Engineer: The binder covers a mostly strand-built face of the chemotaxis protein CheW from Roseobacteraceae.

The target is: MTDTEKQTDTSSIELLSFRVGGQDYSVDIMSVREIRGAAKATSLPHAPPFVKGVINLRGTVLPILDLSARLGLKTGDDTERNVIIVVDIGGRTAGLMVDAVSDILAIPTEEMQAPPDLAADHAQTFVSSLTIVDGRMIRILDLDAVMPPQGEEAA

The starting 93-residue minibinder is: MSEAERIKKRASQTIERASKIIEKRKDDPEKPELLVGIAGAIIVNIFLEGLREGEKDAVLEVIDEIESNKELMKVLKGKFGMNIKLVRKYPNQ

The two are predicted to dock like this:
């Protein structure tokens, strides 16, 4: 008997890779809704420092996150970041401000590795897995962790 | 292969990969805009890398070859702020 048509059972993930803070990061490309150039964000009083503000995108108000600041990386000095990656995770939409969009990658799932458990590395809090491509480490963001907290956490 | 041919090949592959991803989002009315956004952002980065690596003439050659594609140039100039005059003035260090 045949193998029951499992031809579409993918064992790979498609990633949109980008640079932030001198390092290579990525997101699941299926979470990406739009990529656009930089836009002026309206500041929010009392927002966390990594929240640049909000924009109105076709009737939807979404926060713009300075991803380098969110990850605790050094490069926040107006390097003319021109790319905002709009992502949707768990019904929430946000814009991630990054240095540059790099590539589209298709990575076999078995080549994904768990990130090291380094308690002193703040950025690892936001990484769900990693992979090696051409000798370079690509870190996959945990988008739920990157998003700012909403209201009451568990309590 | 010349540097211009390498840059052009990377841009063409970017468009092809983005198109395959868009096909997985059947019936999404924003599929053309998403494809254009993904491809445009990556192509601009390819050009910036070329400029930083001292390959300005190759970048300009590719831009000259694609300049007749008005829809692509509209996106690169409008959505991502690419300015050909600034590329031509980029320092050759």
């Amino acid at each position: 008997m045949t193998d029951t048509e499992k031809q579409t059972d993918t064992s790979s993930i498609e990633l949109l890779s980008f640079r932030v803070g001198g390092q290579d990061y990525s997101v699941d490309i299926m979470s990406v809704r739009e990529i656009r150039g930089a836009a002026k964000a309206t500041s929010l009083p009392h927002a966390p420092p990594f929240v640049k503000g909000v924009i109105n995108l076709r009737g939807t108000v979404l926060p713009i996150l300075d991803l380098s600041a969110r990850l605790g990386l050094k490069t926040g000095d107006d390097t003319e970041r021109n790319v905002i990656i709009v992502v949707d995770i768990g019904g929430r939409t946000a814009g991630l401000m990054v240095d540059a969009v790099s590539d589209i990658l298709a990575i076999p799932t078995e080549e994904m590795q768990a990130p090291p458990d380094l308690a002193a590395d703040h950025a690892q809090t936001f990484v769900s897995s990693l992979t090696i491509v051409d000798g370079r480490m690509i870190r996959i963001l945990d988008l739920d962790a990157v998003m700012p907290p909403q209201g009451e956490e568990a309590a | 292969m010349s540097e211009a041919e390498r840059i052009k090949k990377r841009a063409s592959q970017t468009i092809e990969r983005a198109s395959k991803i868009i096909e997985k989002r059947k019936d999404d009315p924003e599929k053309p805009e998403l494809l254009v956004g993904i491809a445009g952002a990556i192509i601009v980065n390819i050009f910036l890398e070329g400029l930083r690596e001292g390959e300005k003439d190759a970048v300009l050659e590719v831009i000259d070859e694609i300049e007749s594609n008005k829809e692509l140039m509209k996106v690169l100039k409008g959505k991502f702020g690419m300015n050909i005059k600034l590329v031509r003035k980029y320092p050759n260090q």

How do they meet?

Analyst: The binder's second helix lies across the target's hydrophobic Ile29, Ile35, Val101 and Ile104, while its first forms salt bridges with the target's Glu14 and Asp103. All structures here, and all gains, losses and ties, are computed estimates rather than measurements.

Engineer: Mutated residues will always be the binder's, and their partners the target's. Ala18 grazes Ile104. Does Ala18Lys gain or lose affinity?

Analyst: It loses a great deal of predicted affinity, and no reliable pose emerges. A long, charged side chain probably fits poorly against this hydrophobic patch.

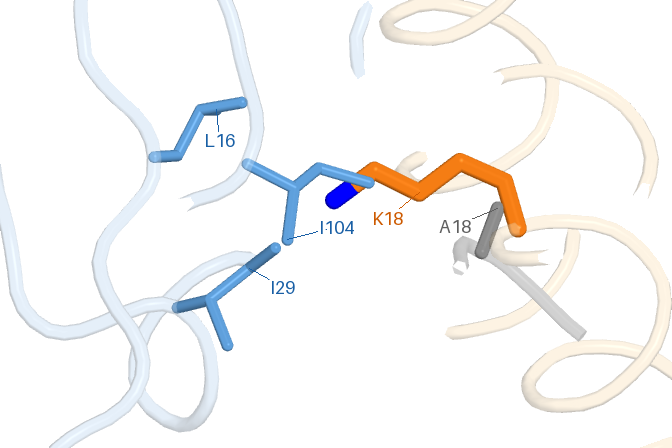
Ala18Lys near Leu16, Ile29 and Ile104, with the old side chain gray, the new one orange and target residues blue. Here and below, any dashes link polar atoms that lie close in one sampled model; the text follows the consensus of the predictions, so the two can differ.

Engineer: Thr14 brushes Ile104, and Leu34 rests on Val32 and Arg33. Rank Thr14His/Leu34Ala against the running best.

Analyst: The running best is predicted to bind far more strongly. The variant's placement is uncertain; added bulk or lost packing could be responsible.

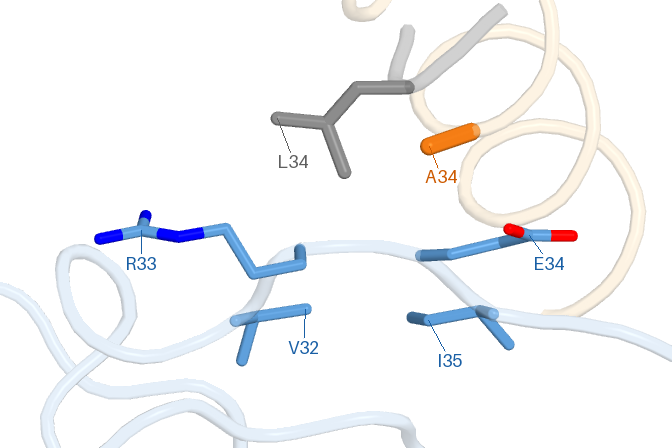
Leu34Ala beside Val32 and Arg33.

Engineer: Arg17 pairs with Asp103 and touches Ile104; Ile42 covers Val101 through Ile104. Weaker or stronger with Arg17Tyr/Ile42Asp?

Analyst: Much weaker in the prediction, with no dependable pose. The pair removes a salt bridge and puts a negative charge near Asp103, both plausibly costly.

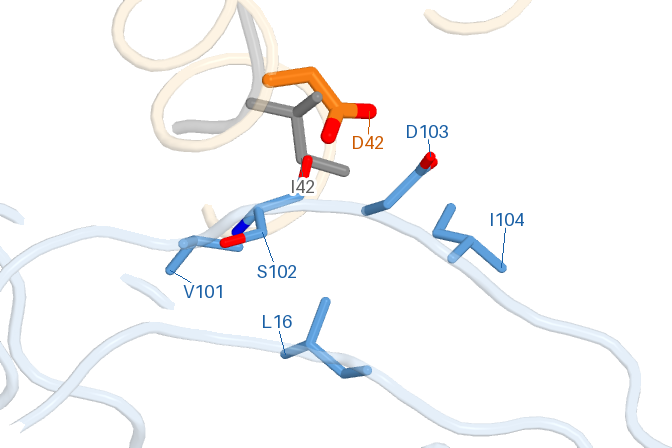
Ile42Asp beside Val101, Asp103 and Ile104.

Engineer: Ile38 contacts Ile29, Ile35 and Ile104. Does Ile38Val/Ile42His stick better?

Analyst: No, modelled binding is far worse, and the binder finds no convincing position. Shortening one central isoleucine and making the other polar probably spoils the hydrophobic fit.

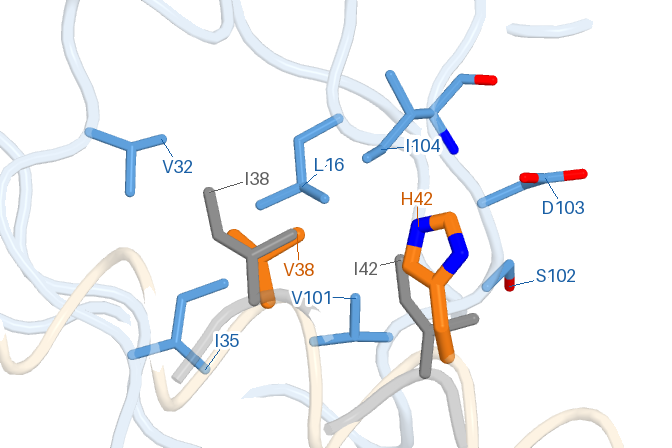
Ile38Val/Ile42His near Ile35, Val101 and Ile104.

Engineer: Does Arg17Leu/Ile38Lys, replacing the Asp103 partner and a central isoleucine, gain or lose affinity?

Analyst: Computed affinity falls sharply, without a trustworthy pose. Leucine cannot form the salt bridge, and lysine would bury a charge.

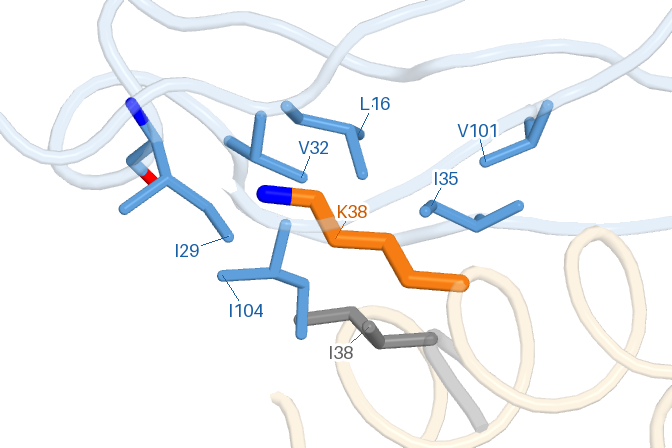
Ile38Lys among Ile29, Ile35 and Ile104.

Engineer: Ile21 sits against Glu14 and Ile29. How does Ile21Tyr rank?

Analyst: The running best is predicted to be stronger. Tyrosine keeps those partners and adds Ile104, so the contacts don't explain the loss.

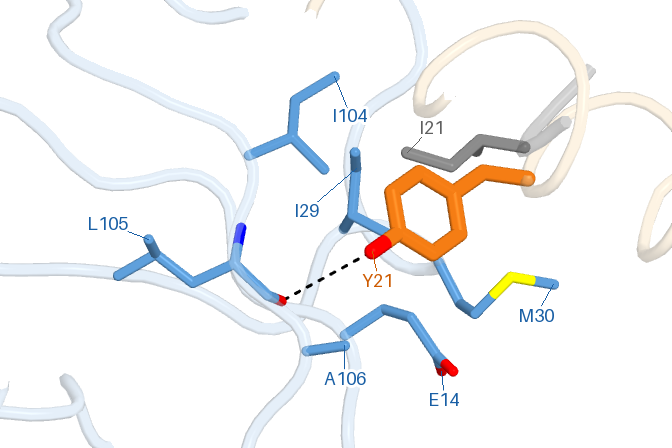
Ile21Tyr near Glu14, Ile29 and Ile104.

Engineer: Asn45 rests on Val101 and hydrogen-bonds to its backbone. Weaker or stronger with Arg17Lys/Ile38Val/Asn45Lys, which also revisits the Asp103 bridge and isoleucine cluster?

Analyst: Weaker, as modelled. Lys17 preserves the bridge, but Val38 no longer reaches Ile29, Lys45 loses the hydrogen bond, and the binder's Lys79 nears the target's like-charged Arg58. Any of these could contribute.

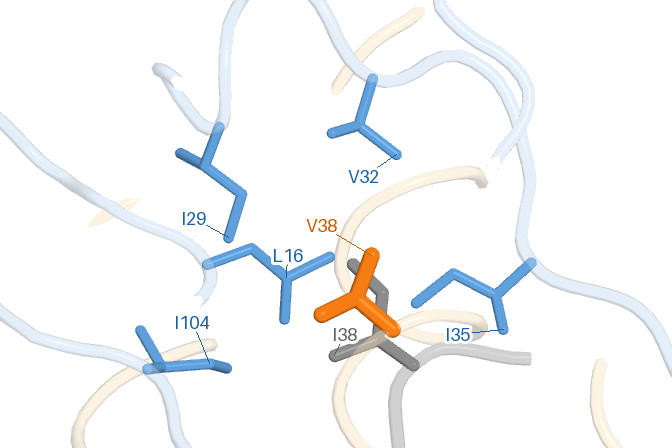
Ile38Val near Ile29, Ile35 and Ile104.

Engineer: Arg25 leans on Met30, while Pro32 has no lasting partner. Does Arg25Tyr/Pro32Gln improve binding?

Analyst: Yes, predicted binding improves, making this the running best. Tyr25 still meets Met30, and Gln32 makes no steady contact. An aromatic ring may suit methionine, or removing proline may steady the helix.

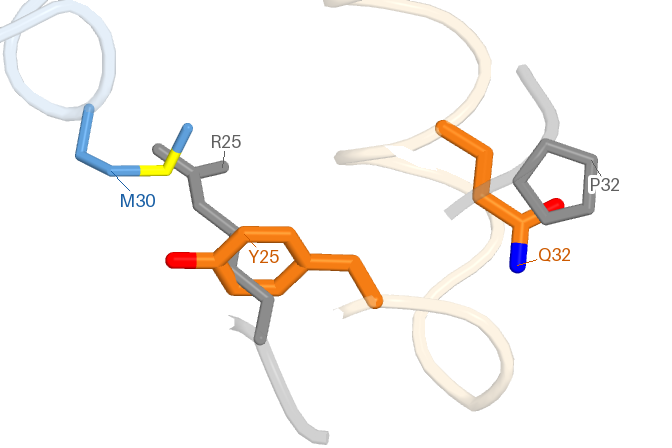
Arg25Tyr/Pro32Gln with Met30.

Engineer: Ala18 skims Ile104, Leu34 meets Val32 and Arg33, and Ala41 touches Ile35. Gain or loss for Ala18Leu/Leu34Tyr/Ala41Gly?

Analyst: A large predicted loss. Tyr34 hydrogen-bonds to the backbone of Met30 and Val32, but Leu18 and Gly41 lack steady contacts, and the binder's Ile38 leaves Ile35 and Ile104. The new bonds apparently cannot replace that packing.

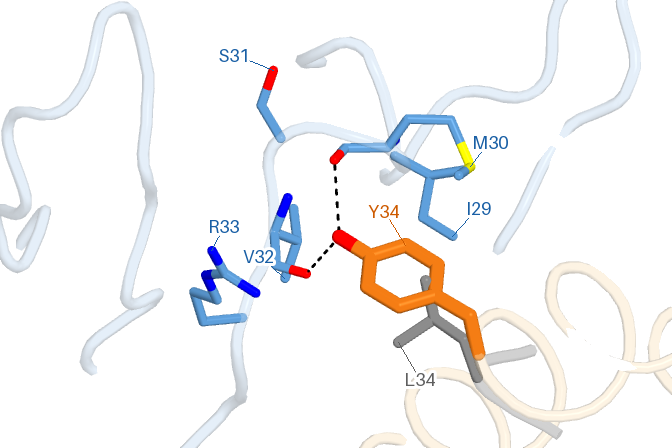
Leu34Tyr beside Met30, Val32 and Arg33.

Engineer: In the running best, Met1, Glu65 and Lys79 have no steady target contact. Where does Met1Pro/Glu65Leu/Lys79Asn rank?

Analyst: It appears stronger in the prediction and becomes the running best. Asn79 hydrogen-bonds to Ile35's backbone and pairs backbone to backbone with Gly37, though the binder's Arg17 loses a bond to Ile104's backbone. Pro1 and Leu65 remain unengaged, so Asn79 is the likeliest contributor, without being isolated.

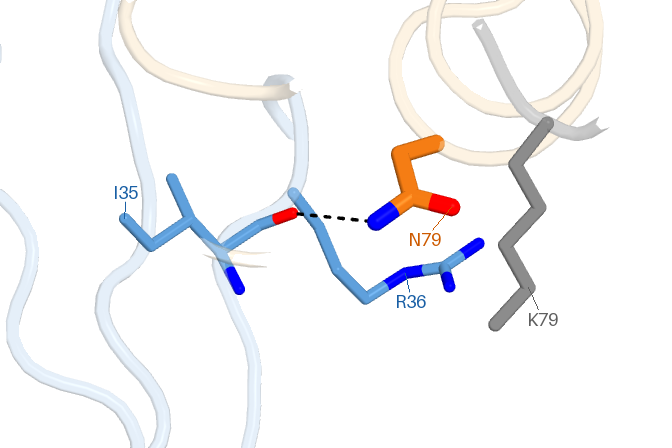
Lys79Asn beside Ile35 and Arg36.

Engineer: Thr14 now hydrogen-bonds to Asp103, Lys24 pairs with Glu14, and Tyr25 covers Met30. Weaker or stronger with Thr14Trp/Lys24Leu/Tyr25Leu?

Analyst: Far weaker, by prediction. Trp14 merely rests on Asp103, both leucines disengage, and the binder shifts, breaking its Arg17 salt bridge too. Those polar links probably help position the first helix.

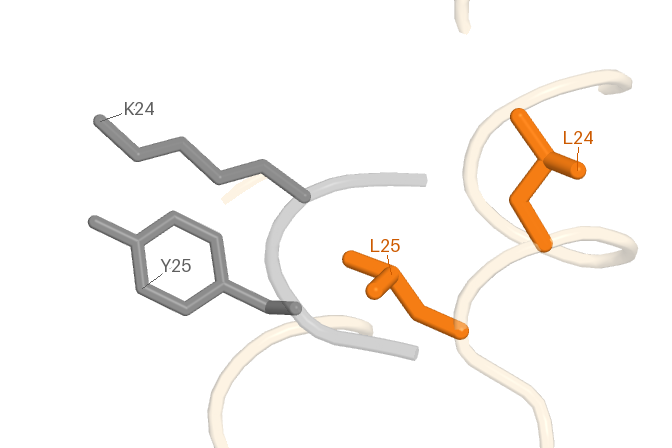
Lys24Leu/Tyr25Leu, with no target residue close enough to draw.

Engineer: Lys31 touches Met30, Leu34 touches Arg33, and Ile42 contacts Leu16, Val101, Asp103 and Ile104. Does Lys31Arg/Leu34Ala/Ile42Met stick better?

Analyst: No, computed binding is much worse. The pose moves: Arg31 only grazes Met30, Ala34 keeps Arg33, and Met42 retains just Asp103. Flexible methionine may fill this spot less well than branched isoleucine.

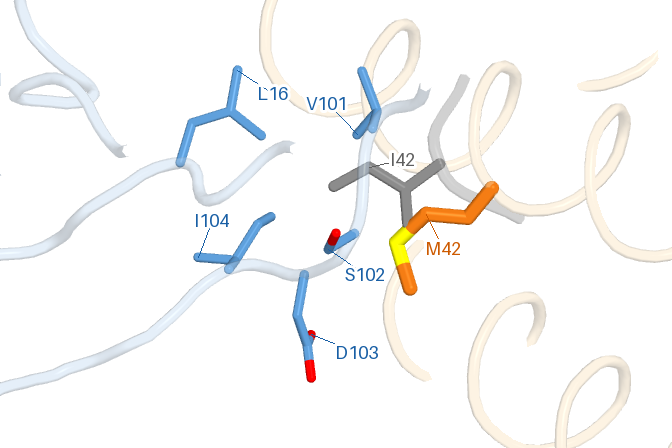
Ile42Met near Leu16, Val101 and Ile104.

Engineer: Phe80 lies against Arg36 and Gly37, and Thr14 bonds to Asp103. Does Thr14His/Phe80Val gain or lose affinity?

Analyst: It is predicted to lose heavily, with no settled pose. Both variants containing His14 fare badly, suggesting limited room, but each has another mutation that could remove packing.

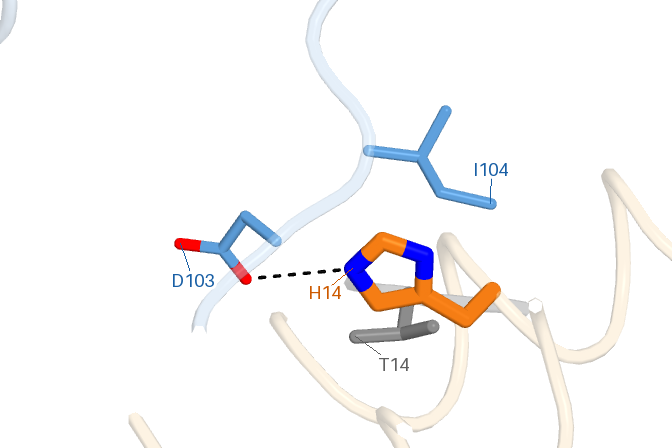
Thr14His beside Asp103 and Ile104.

Engineer: Lys24 bridges to Glu14, Ala39 brushes Ile104, and Arg52 rests against like-charged Arg81. Rank Lys24Met/Ala39Met/Arg52Val.

Analyst: The running best is expected to bind more strongly. Met24 hardly reaches Glu14, while Met39 and Val52 lose contact. Relieving the repulsion may not repay the missing salt bridge and packing.

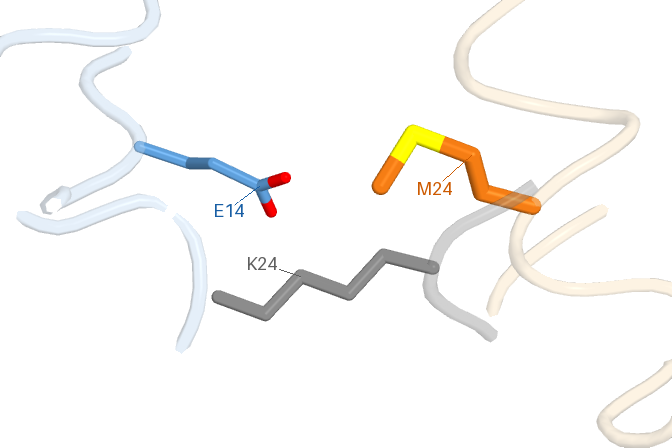
Lys24Met near Glu14.

Engineer: Gln13 grazes Asp103, Arg17 pairs with it, and Ile38 now meets Ile29, Val32 and Ile104. Weaker or stronger with Gln13Asn/Arg17Met/Ile38Gln?

Analyst: Much weaker in the model, with no credible placement. Losing the charge pair and putting an amide among hydrophobic residues could both hurt.

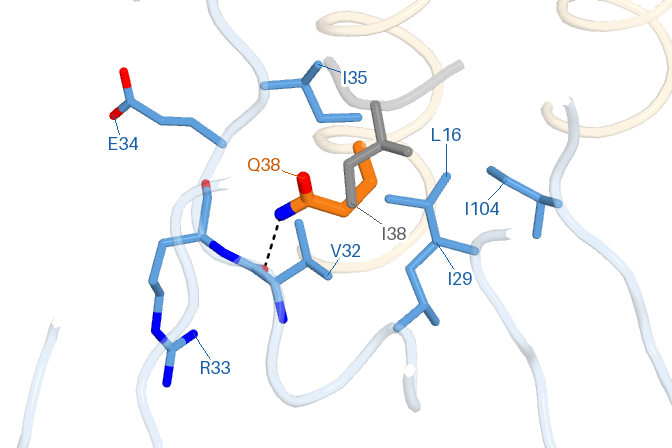
Ile38Gln among Ile29, Val32 and Ile104.

Engineer: Does Gln13Ser/Ala39Ile, changing light contacts with Asp103 and Ile104 respectively, improve binding?

Analyst: No, predicted binding stays roughly level, and the running best stands. Ser13 lets go, Ile39 settles against Ile104, and the binder's Arg17 regains its backbone bond there. Small effects may cancel.

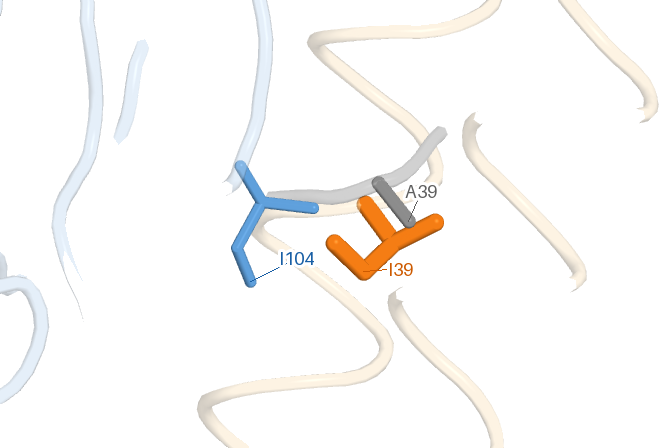
Ala39Ile beside Ile104.

Engineer: Glu53 has no steady partner, unlike Arg17 at Asp103 and Ile38 in the hydrophobic patch. Gain or loss for Arg17His/Ile38Glu/Glu53Met?

Analyst: A large computed loss, and the pose is unresolved. Glutamate is probably costly to bury, and histidine a poor substitute for arginine's charge.

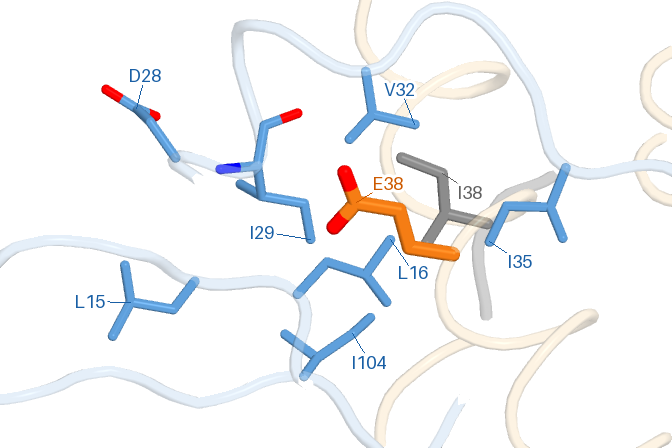
Ile38Glu among Ile29, Val32, Ile35 and Ile104.

Engineer: Asn45 now simply rests on Val101. Rank Asn45Phe against the running best.

Analyst: The variant is predicted to be stronger and takes over. Phe45 spans Val83, Ala100 and Val101, and the binder's Tyr25 gains a hydrogen bond to Glu14. This mutation earns the credit alone, probably by covering more hydrophobic surface.

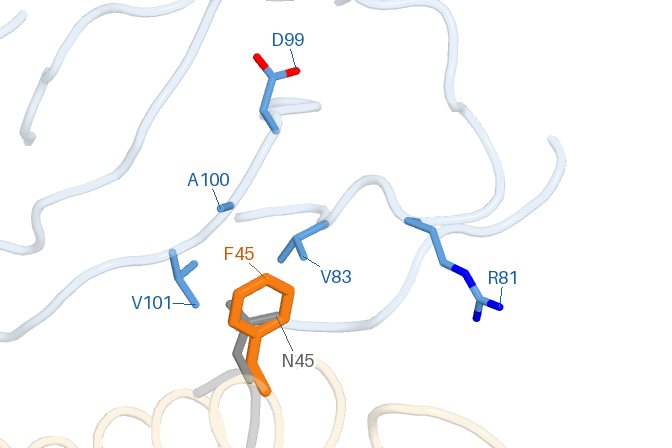
Asn45Phe against Val83, Ala100 and Val101.

Engineer: Which design is best overall?

Analyst: That one, carrying Met1Pro/Arg25Tyr/Pro32Gln/Asn45Phe/Glu65Leu/Lys79Asn. It has a confidently modelled interface and is predicted to bind far better than the start.

Its sequence is: PSEAERIKKRASQTIERASKIIEKYKDDPEKQELLVGIAGAIIVFIFLEGLREGEKDAVLEVIDLIESNKELMKVLKGNFGMNIKLVRKYPNQ

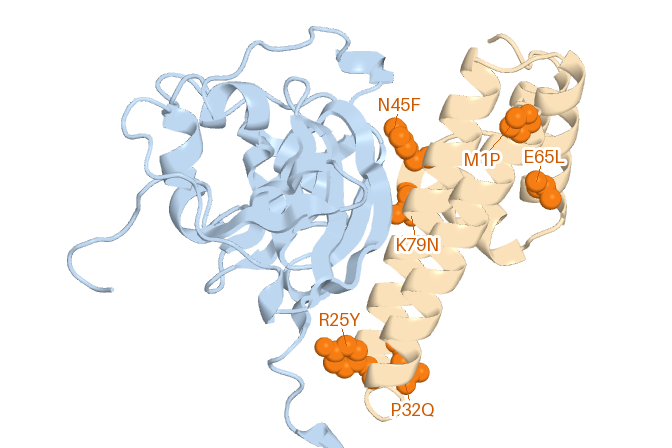
The final complex, with the target pale blue, the binder pale orange and side chains differing from the start as orange spheres.

Engineer: What does this target want from a binder?

Analyst: The predictions favor a hydrophobic center: binder Ile38 and Ile42 over the target's Leu16, Ile29, Val32 and Ile104, extended by an aromatic residue at binder position 45. Around it, they favor binder Arg17 and Thr14 facing Asp103, Lys24 facing Glu14, Tyr25 on Met30, and Asn79 and Phe80 along the target's Ile35 to Gly37. Most of these preferences are inferred from combined mutations.

They argue against polar or charged side chains at binder positions 38 and 42, anything long at 18, tyrosine at 21, and giving up either salt bridge.